# Reading a nanobody interface on dihydroneopterin aldolase

A phenylalanine projects from a strand of the target, 7,8-dihydroneopterin aldolase from Bacteroidota, with a short helix and a proline-containing loop nearby. The binder modelled against this site is a nanobody of 120 residues.

Target sequence: MNGRIALEGLEFHAYHGVYPHERESGNFFEIDIAVETDFTQGAAHDDLRGTVNYETLFKIVKDEMEKPSKLLETVAEKIVSDVLEMLPPVAIVELKISKLNPPIGGKCKKATILLTRRR

Starting nanobody: QVQLQESGGGLVQPGGSLRLSCAASGLTFTAGIMSWYRQAPGKERELVATTLVDSGLTQYADSVKGRFTISRDNAKNTVSLQMNSLKPEDTAVYYCNLVGDGYRDYYSYWGQGTQVTVSS

The two are predicted to dock like this:
Amino acid sequence: MNGRIALEGLEFHAYHGVYPHERESGNFFEIDIAVETDFTQGAAHDDLRGTVNYETLFKIVKDEMEKPSKLLETVAEKIVSDVLEMLPPVAIVELKISKLNPPIGGKCKKATILLTRRR
Amino acid sequence: QVQLQESGGGLVQPGGSLRLSCAASGLTFTAGIMSWYRQAPGKERELVATTLVDSGLTQYADSVKGRFTISRDNAKNTVSLQMNSLKPEDTAVYYCNLVGDGYRDYYSYWGQGTQVTVSS
Repeated sequence: MNGRIALEGLEFHAYHGVYPHERESGNFFEIDIAVETDFTQGAAHDDLRGTVNYETLFKIVKDEMEKPSKLLETVAEKIVSDVLEMLPPVAIVELKISKLNPPIGGKCKKATILLTRRR
Repeated sequence: QVQLQESGGGLVQPGGSLRLSCAASGLTFTAGIMSWYRQAPGKERELVATTLVDSGLTQYADSVKGRFTISRDNAKNTVSLQMNSLKPEDTAVYYCNLVGDGYRDYYSYWGQGTQVTVSS
């Protein structure tokens, strides 16, 4: 029986983007990430080792956000790949990554990539 | 044409405070990003503080969290950096940076910088 552990509304300033000003001055990003895993043993024994530590999940996201990429899709792929590689109990990872105030030639609050990956 | 002018730099003793100000002319931001960067001799330029105009979201470098505060005054088209508990490692040229709100404005604008020196 799988449960869902999520971090919602993570906020970052980072330098992802294709335009020179994006790599020079950066943008703000919002991230939601959720993982599906069987944490029955962790819950039954009140033991962090039997579940996914959301501090570790945050660290994975943070580390990738500190490595600039041109495409937001590339950042998304790296994050979900890292989660599946570093957190073996995770069966499914869901990621929503949004660039705020995107440079698209008009007023727009966010541009969003949604990615779901199954093991 | 867009121009940014920083002011408020100077010499201060460790533990002191300074308030930097950046005035923008030629563009009034209703959205976009306002930031302070700094560069010490021989080092790369680093982000100090930044704010997203619309939402008020802020981010600070870890080295200045709790000591520095970015703020803005839309009526005066300015962004400020309040710097408290200054340390010698805060010594640098501080630059104001503005990125526009996206009527195809893909450029960032930089000021000329203001020197902050923290020493006995």

All structures and binding outcomes here are computed, and none has been measured. Residues are numbered sequentially along each chain, without an antibody numbering scheme.

In the starting model, binder I33 in CDR1 and T50, L52, L57 and Q59 in CDR2 surround that phenylalanine, target F28. The binder's CDR3 and framework meet the helix bearing target H21, E24 and S25. Each candidate mutates the baseline, meaning the best nanobody so far.

## Candidate 1: L57Y and D101N

Should L57Y with D101N be avoided?

Result: Yes, predicted binding drops sharply, and the starting design remains the baseline.

In CDR2, L57 rests against target E11 and F28, while D101 in CDR3 only grazes target N101 and K107. The mutant cannot be placed reliably. A bulky tyrosine may crowd the contact with F28, but the two mutations cannot be judged separately.

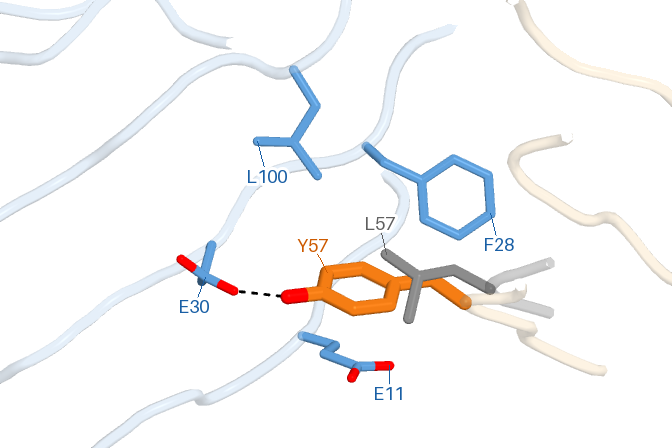
L57Y with target E11, F28, E30 and L100, showing the old side chain in gray, the new one in orange and target residues in blue. These views use one predicted model apiece and draw its polar contacts as dashes; the text counts only contacts that most of the models share.

## Candidate 2: T51G and T58G

Before T51G and T58G go on the order sheet, do they hurt binding?

Result: Yes, modelled binding suffers badly, so neither is kept.

Both CDR2 threonines make only glancing contact with target F28, yet the double mutant has no dependable pose. Glycine frees the backbone, so the pair may loosen the structure that presents binder T50, L52 and L57.

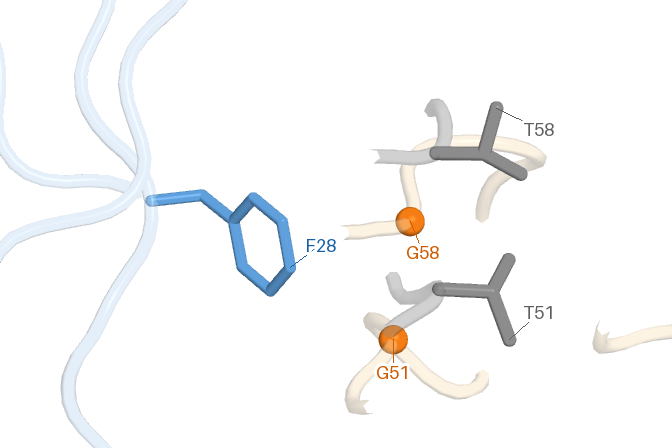
T51G and T58G, shown with target F28.

## Candidate 3: Y106R

Does Y106R sacrifice binding strength?

Result: No, predicted strength improves, and Y106R enters the baseline.

The CDR3 tyrosine lies against target Y19, H21 and P103 and hydrogen-bonds to the backbone of target G105. Arginine gives up the P103 and G105 contacts but still lies along Y19 and H21, keeps a backbone hydrogen bond to H21, and adds a hydrogen bond to Y19. Its flexible stem and polar tip may suit a patch that offers both rings and hydrogen-bond partners.

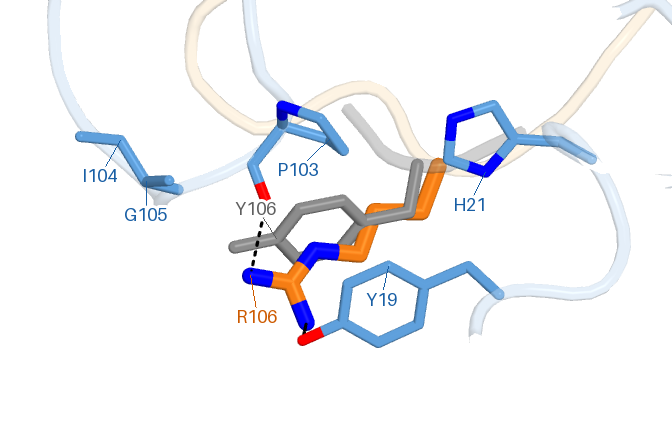
Y106R with target Y19, H21, P103, I104 and G105.

## Candidate 4: D105S and S108G

Is it worth pairing D105S with S108G?

Result: Probably not; binding is predicted to fall steeply. The baseline stands.

Both positions are in CDR3. D105 only brushes target H21, whereas S105 bonds to it through the backbone and touches target P103. Binder G100 also gains a backbone hydrogen bond to target N101. However, G108 loses the serine's hydrogen bonds to target E24 and S25, and binder R106 stops packing against H21. These losses along the helix plausibly outweigh the gains, though neither mutation is tested alone.

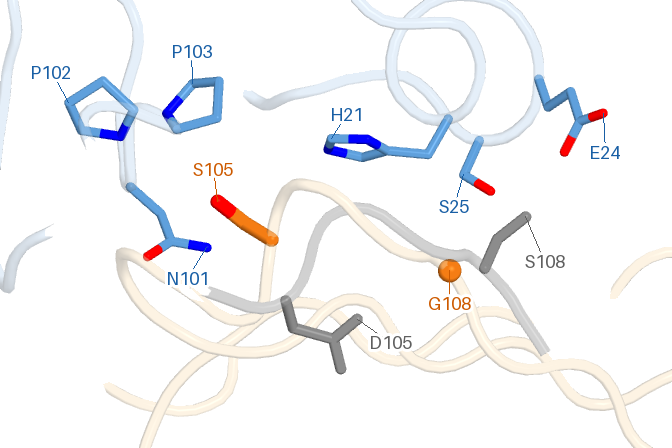
D105S and S108G with target H21, E24, S25, N101, P102 and P103.

## Candidate 5: T50M and Q59E

What do T50M and Q59E do to affinity?

Result: They lower predicted affinity greatly and are set aside.

In CDR2, T50 sits against target H13 and F28, while Q59 touches H13 and hydrogen-bonds to its backbone. No trustworthy pose emerges for the mutant. Methionine may be too long for this space, and glutamate replaces an amide that can donate hydrogen bonds with a negative charge. Either could be responsible.

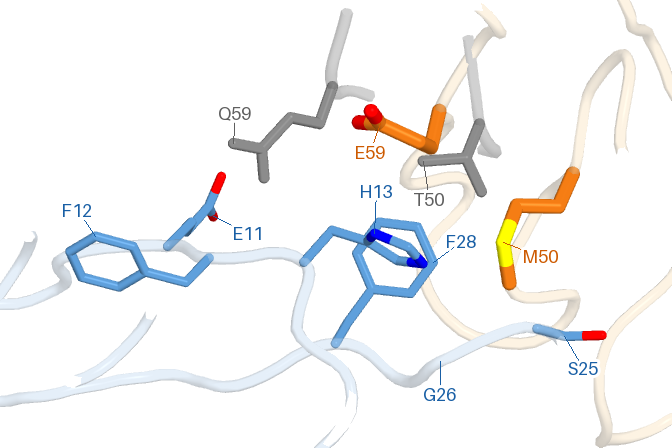
T50M and Q59E with target E11, F12, H13, S25, G26 and F28.

## Candidate 6: L52A and R106Y

Up, down or flat: where does binding go after L52A and R106Y?

Result: Far down in the prediction, leaving the baseline unchanged.

L52 in CDR2 covers target F28 and L100, and R106 in CDR3 engages target Y19 and H21. The mutant's placement is uncertain. Restoring tyrosine undoes an earlier gain, and alanine probably leaves hydrophobic surface uncovered, but the share of each is unknown.

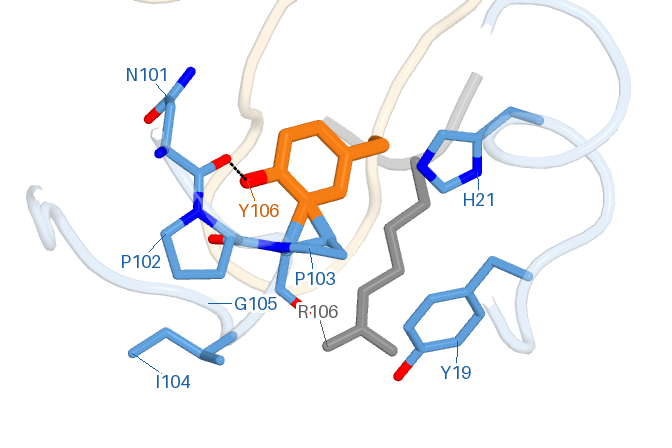
R106Y with target Y19, H21, N101, P102, P103, I104 and G105.

## Candidate 7: D105Q

Should D105Q be avoided?

Result: No, it boosts predicted binding and joins Y106R in the baseline.

This CDR3 aspartate hardly reaches target H21, and glutamine makes no lasting target contact. The gains appear in its neighbours: binder R106 now hydrogen-bonds to the backbone and side chain of target N101, and binder S108 settles against target E24. The benefit seems indirect, perhaps because removing the charge lets the loop sit differently.

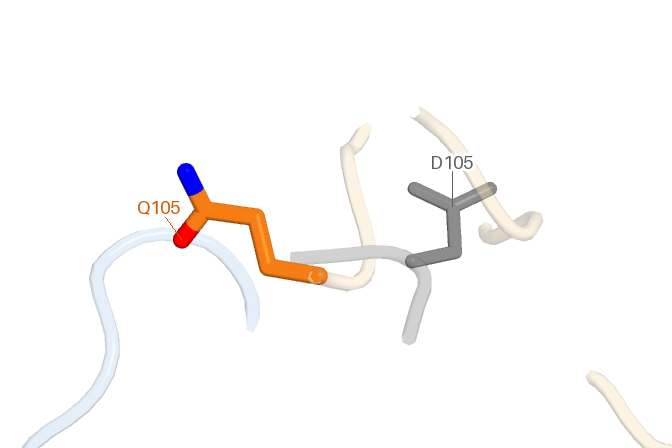
D105Q, with the old binder laid onto the new pose and no target residue close enough to draw.

## Candidate 8: I33L

Before ordering I33L, should we expect it to hurt binding?

Result: No, it is essentially neutral in the model. The baseline keeps I33.

In CDR1, isoleucine contacts target N27 and F28, whereas leucine contacts target H13, S25 and F28. Both offer F28 a hydrophobic side chain of the same size, which may explain the tie.

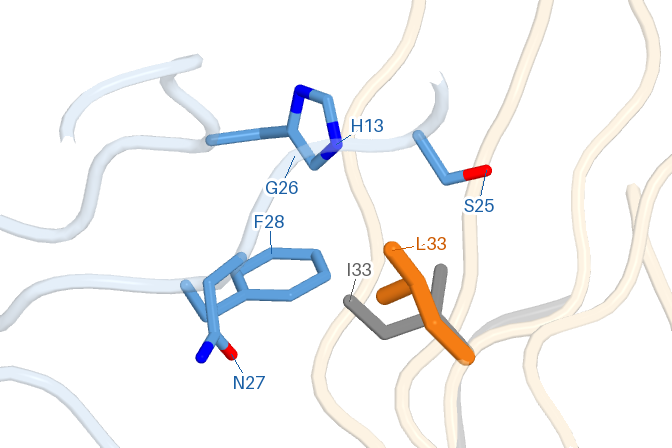
I33L with target H13, S25, G26, N27 and F28.

## Candidate 9: G100A

Does G100A cost any binding strength?

Result: No, computed strength is preserved, but without a gain the baseline stays as it is.

Neither glycine nor alanine at this CDR3 position holds a consistent contact with the target. The loop appears to have room for the extra methyl group.

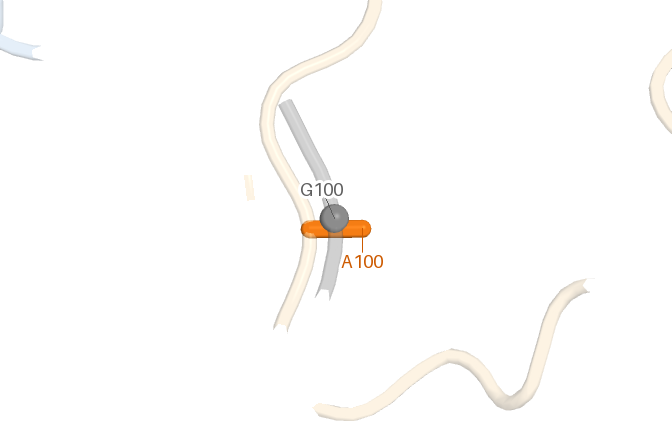
G100A, with no target residue near enough to be drawn.

## Candidate 10: R106H

Is R106H worth making?

Result: Probably not; a large fall in binding is predicted, and arginine stays.

From CDR3, R106 lies against target H21 and P103 and hydrogen-bonds to target N101. Histidine merely skims target Y19 and H21. Binder S108 also loses its packing against target E24, although framework Y37 gains a hydrogen bond to the backbone of target S25. This single mutation suggests that a short, mostly neutral ring cannot bridge the target's helix and loop as arginine does.

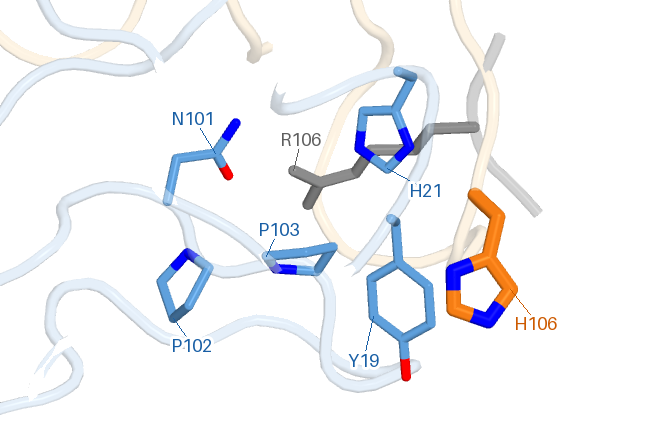
R106H with target Y19, H21, N101, P102 and P103.

## Candidate 11: G32L and G100A

What does combining G32L with G100A do to affinity?

Result: It raises predicted affinity, and both mutations pass into the baseline.

G32 in CDR1 lightly touches target N101, but neither L32 nor A100 in CDR3 keeps a target contact. Binder D54 gains a hydrogen bond to N101, while binder R106 loses its bond to that side chain and binder I33 leaves target N27. These exchanges do not clearly explain the gain. Since G100A alone is neutral, G32L appears to matter, by itself or with alanine, perhaps by restricting loop motion.

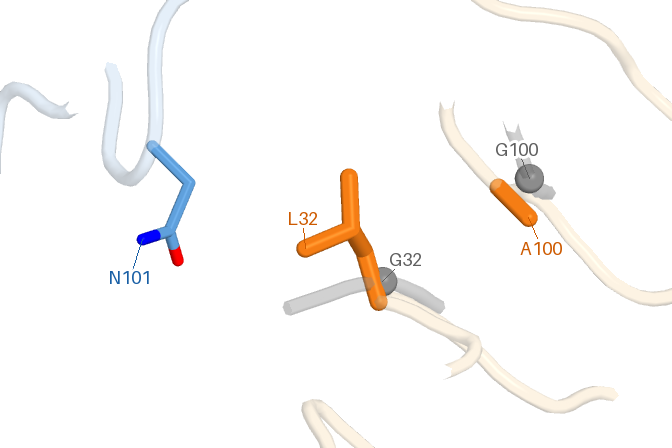
G32L and G100A, shown with target N101.

## Candidate 12: T51D and R106F

Is binding up, down or flat after T51D and R106F?

Result: Down by a wide margin in the model, so both are dropped.

T51 in CDR2 scarcely meets target F28, while R106 in CDR3 contacts target H21, P103 and the backbone of N101. The mutant finds no convincing pose. Phenylalanine cannot supply arginine's side-chain hydrogen bond, and aspartate might disturb the CDR2 fold, but their effects are not separated.

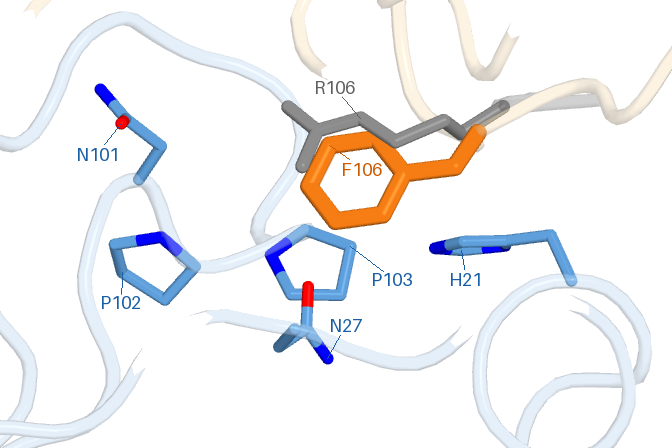
R106F, with the variant laid onto the earlier design's pose beside target H21, N27, N101, P102 and P103.

## Candidate 13: L52K

Should L52K be avoided?

Result: Yes, predicted binding drops, and the baseline retains leucine.

L52 in CDR2 nestles against target F28 and L100. With lysine, the nanobody adopts a different pose, where K52 forms salt bridges with target D63, E64 and D82, touches target M86 and approaches the like charge of target K67. A charge probably suits the original hydrophobic patch poorly, and salt bridges elsewhere need not make a better complex.

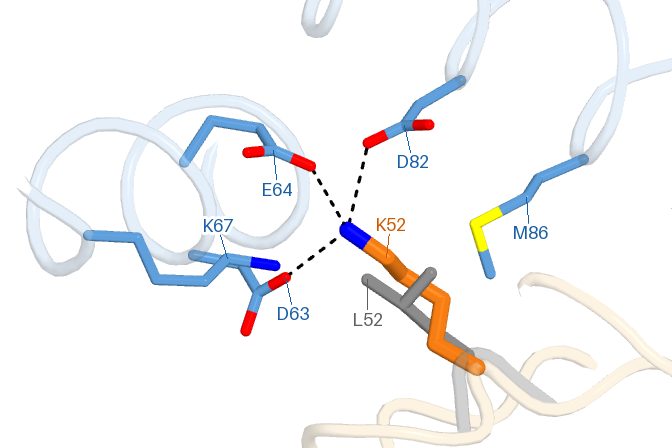
L52K, with the old binder laid onto the new pose beside target D63, E64, K67, D82 and M86.

## Candidate 14: I33M and S108D

Before I33M and S108D go into an order, do they hurt binding?

Result: Yes, computed binding suffers, and neither is carried forward.

M33 in CDR1 keeps the contact with target F28 and adds target S25. D108 in CDR3 retains serine's hydrogen bond to S25 but puts a negative charge beside target E24. Repulsion is a plausible cause, though I33M may contribute.

Elsewhere, binder W110 and R106 lose hydrogen bonds to target E24 and H21 respectively, and binder L52 parts from target L100. New contacts evidently do not compensate: binder Y37 bonds to the backbone of target S25, binder Q59 meets target F28, and binder D62 forms a salt bridge with target K62.

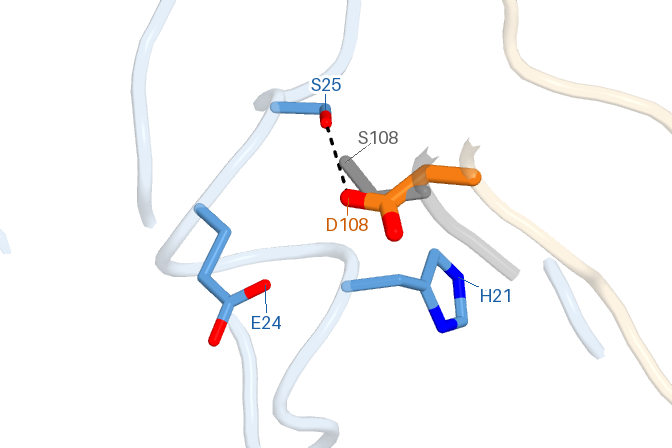
S108D with target H21, E24 and S25.

## Candidate 15: Y107S

Does Y107S sacrifice binding strength?

Result: No, predicted strength holds about steady. The baseline keeps Y107.

Tyrosine and serine at this CDR3 position both just graze target H21, so the ring seems to add little. Binder Q59 shifts its hydrogen bond from the backbone of target E11 to that of H13 and loses contact with target F12.

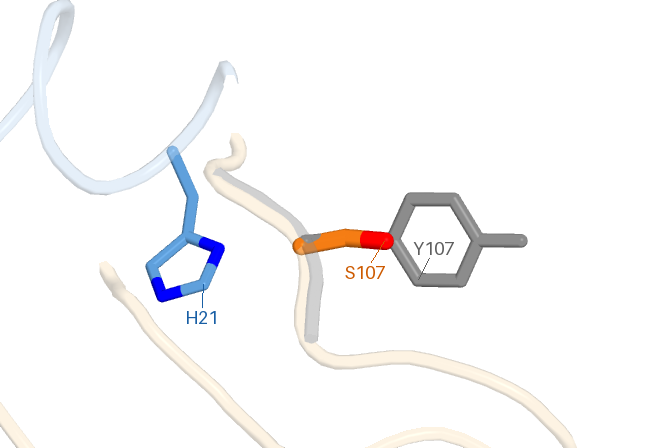
Y107S, shown with target H21.

## Candidate 16: I33D and L57I

Are I33D and L57I worth making together?

Result: Probably not; binding is predicted to fall heavily, and the baseline stands.

I33 in CDR1 and L57 in CDR2 both press against target F28, with L57 also meeting target E11. The mutant has no reliable placement. Aspartate beside an aromatic face is probably unfavourable, but isoleucine's different branching could also matter.

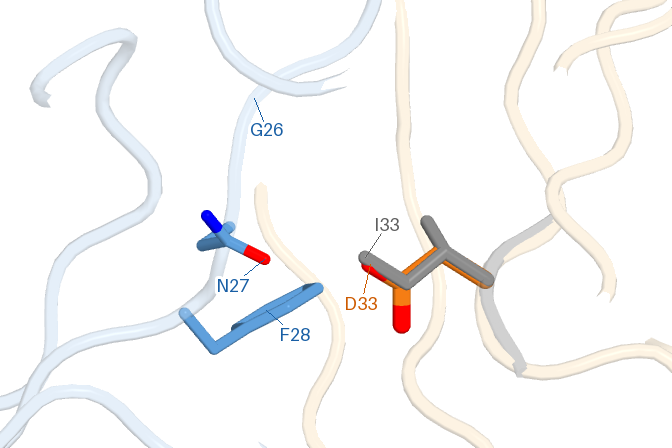
I33D, with the variant laid onto the earlier design's pose beside target G26, N27 and F28.

## The final design

The best design carries G32L, G100A, D105Q and Y106R. Its predicted binding is far better than the starting nanobody's, and its interface is modelled with confidence.

Final sequence: QVQLQESGGGLVQPGGSLRLSCAASGLTFTALIMSWYRQAPGKERELVATTLVDSGLTQYADSVKGRFTISRDNAKNTVSLQMNSLKPEDTAVYYCNLVADGYRQRYSYWGQGTQVTVSS

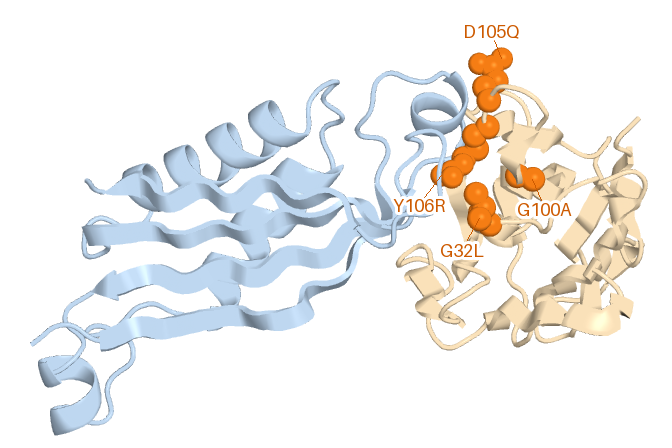
The whole final complex, with the target in pale blue, the binder in pale orange and side chains that differ from the start as orange spheres.

## What this target wants from a binder

Around target F28, the predictions favor uncharged, largely hydrophobic side chains: binder I33, T50, L52 and L57, with leucine also tolerated at 33. Alongside, binder L47 and Q59 rest on target H13, Q59 bonds to the strand's backbone, and binder Y37 bonds to target Y15.

At the helix, they favor neutral hydrogen-bonding groups, with binder N97 and S108 meeting target S25 and binder W110 meeting target E24. Arginine is the preferred residue among those tried at binder 106, spanning target H21, P103 and the backbone of N101, whose side chain bonds to binder D54. Positions without lasting contacts, such as binder 32 and 105, can also improve predicted binding.

The predictions argue directly against lysine at binder 52 and histidine at 106. Paired mutations suggest, less firmly, avoiding acids at binder 33, 51, 59 and 108, extra bulk at 50 and 57, alanine at 52, and glycine at 51, 58 and 108.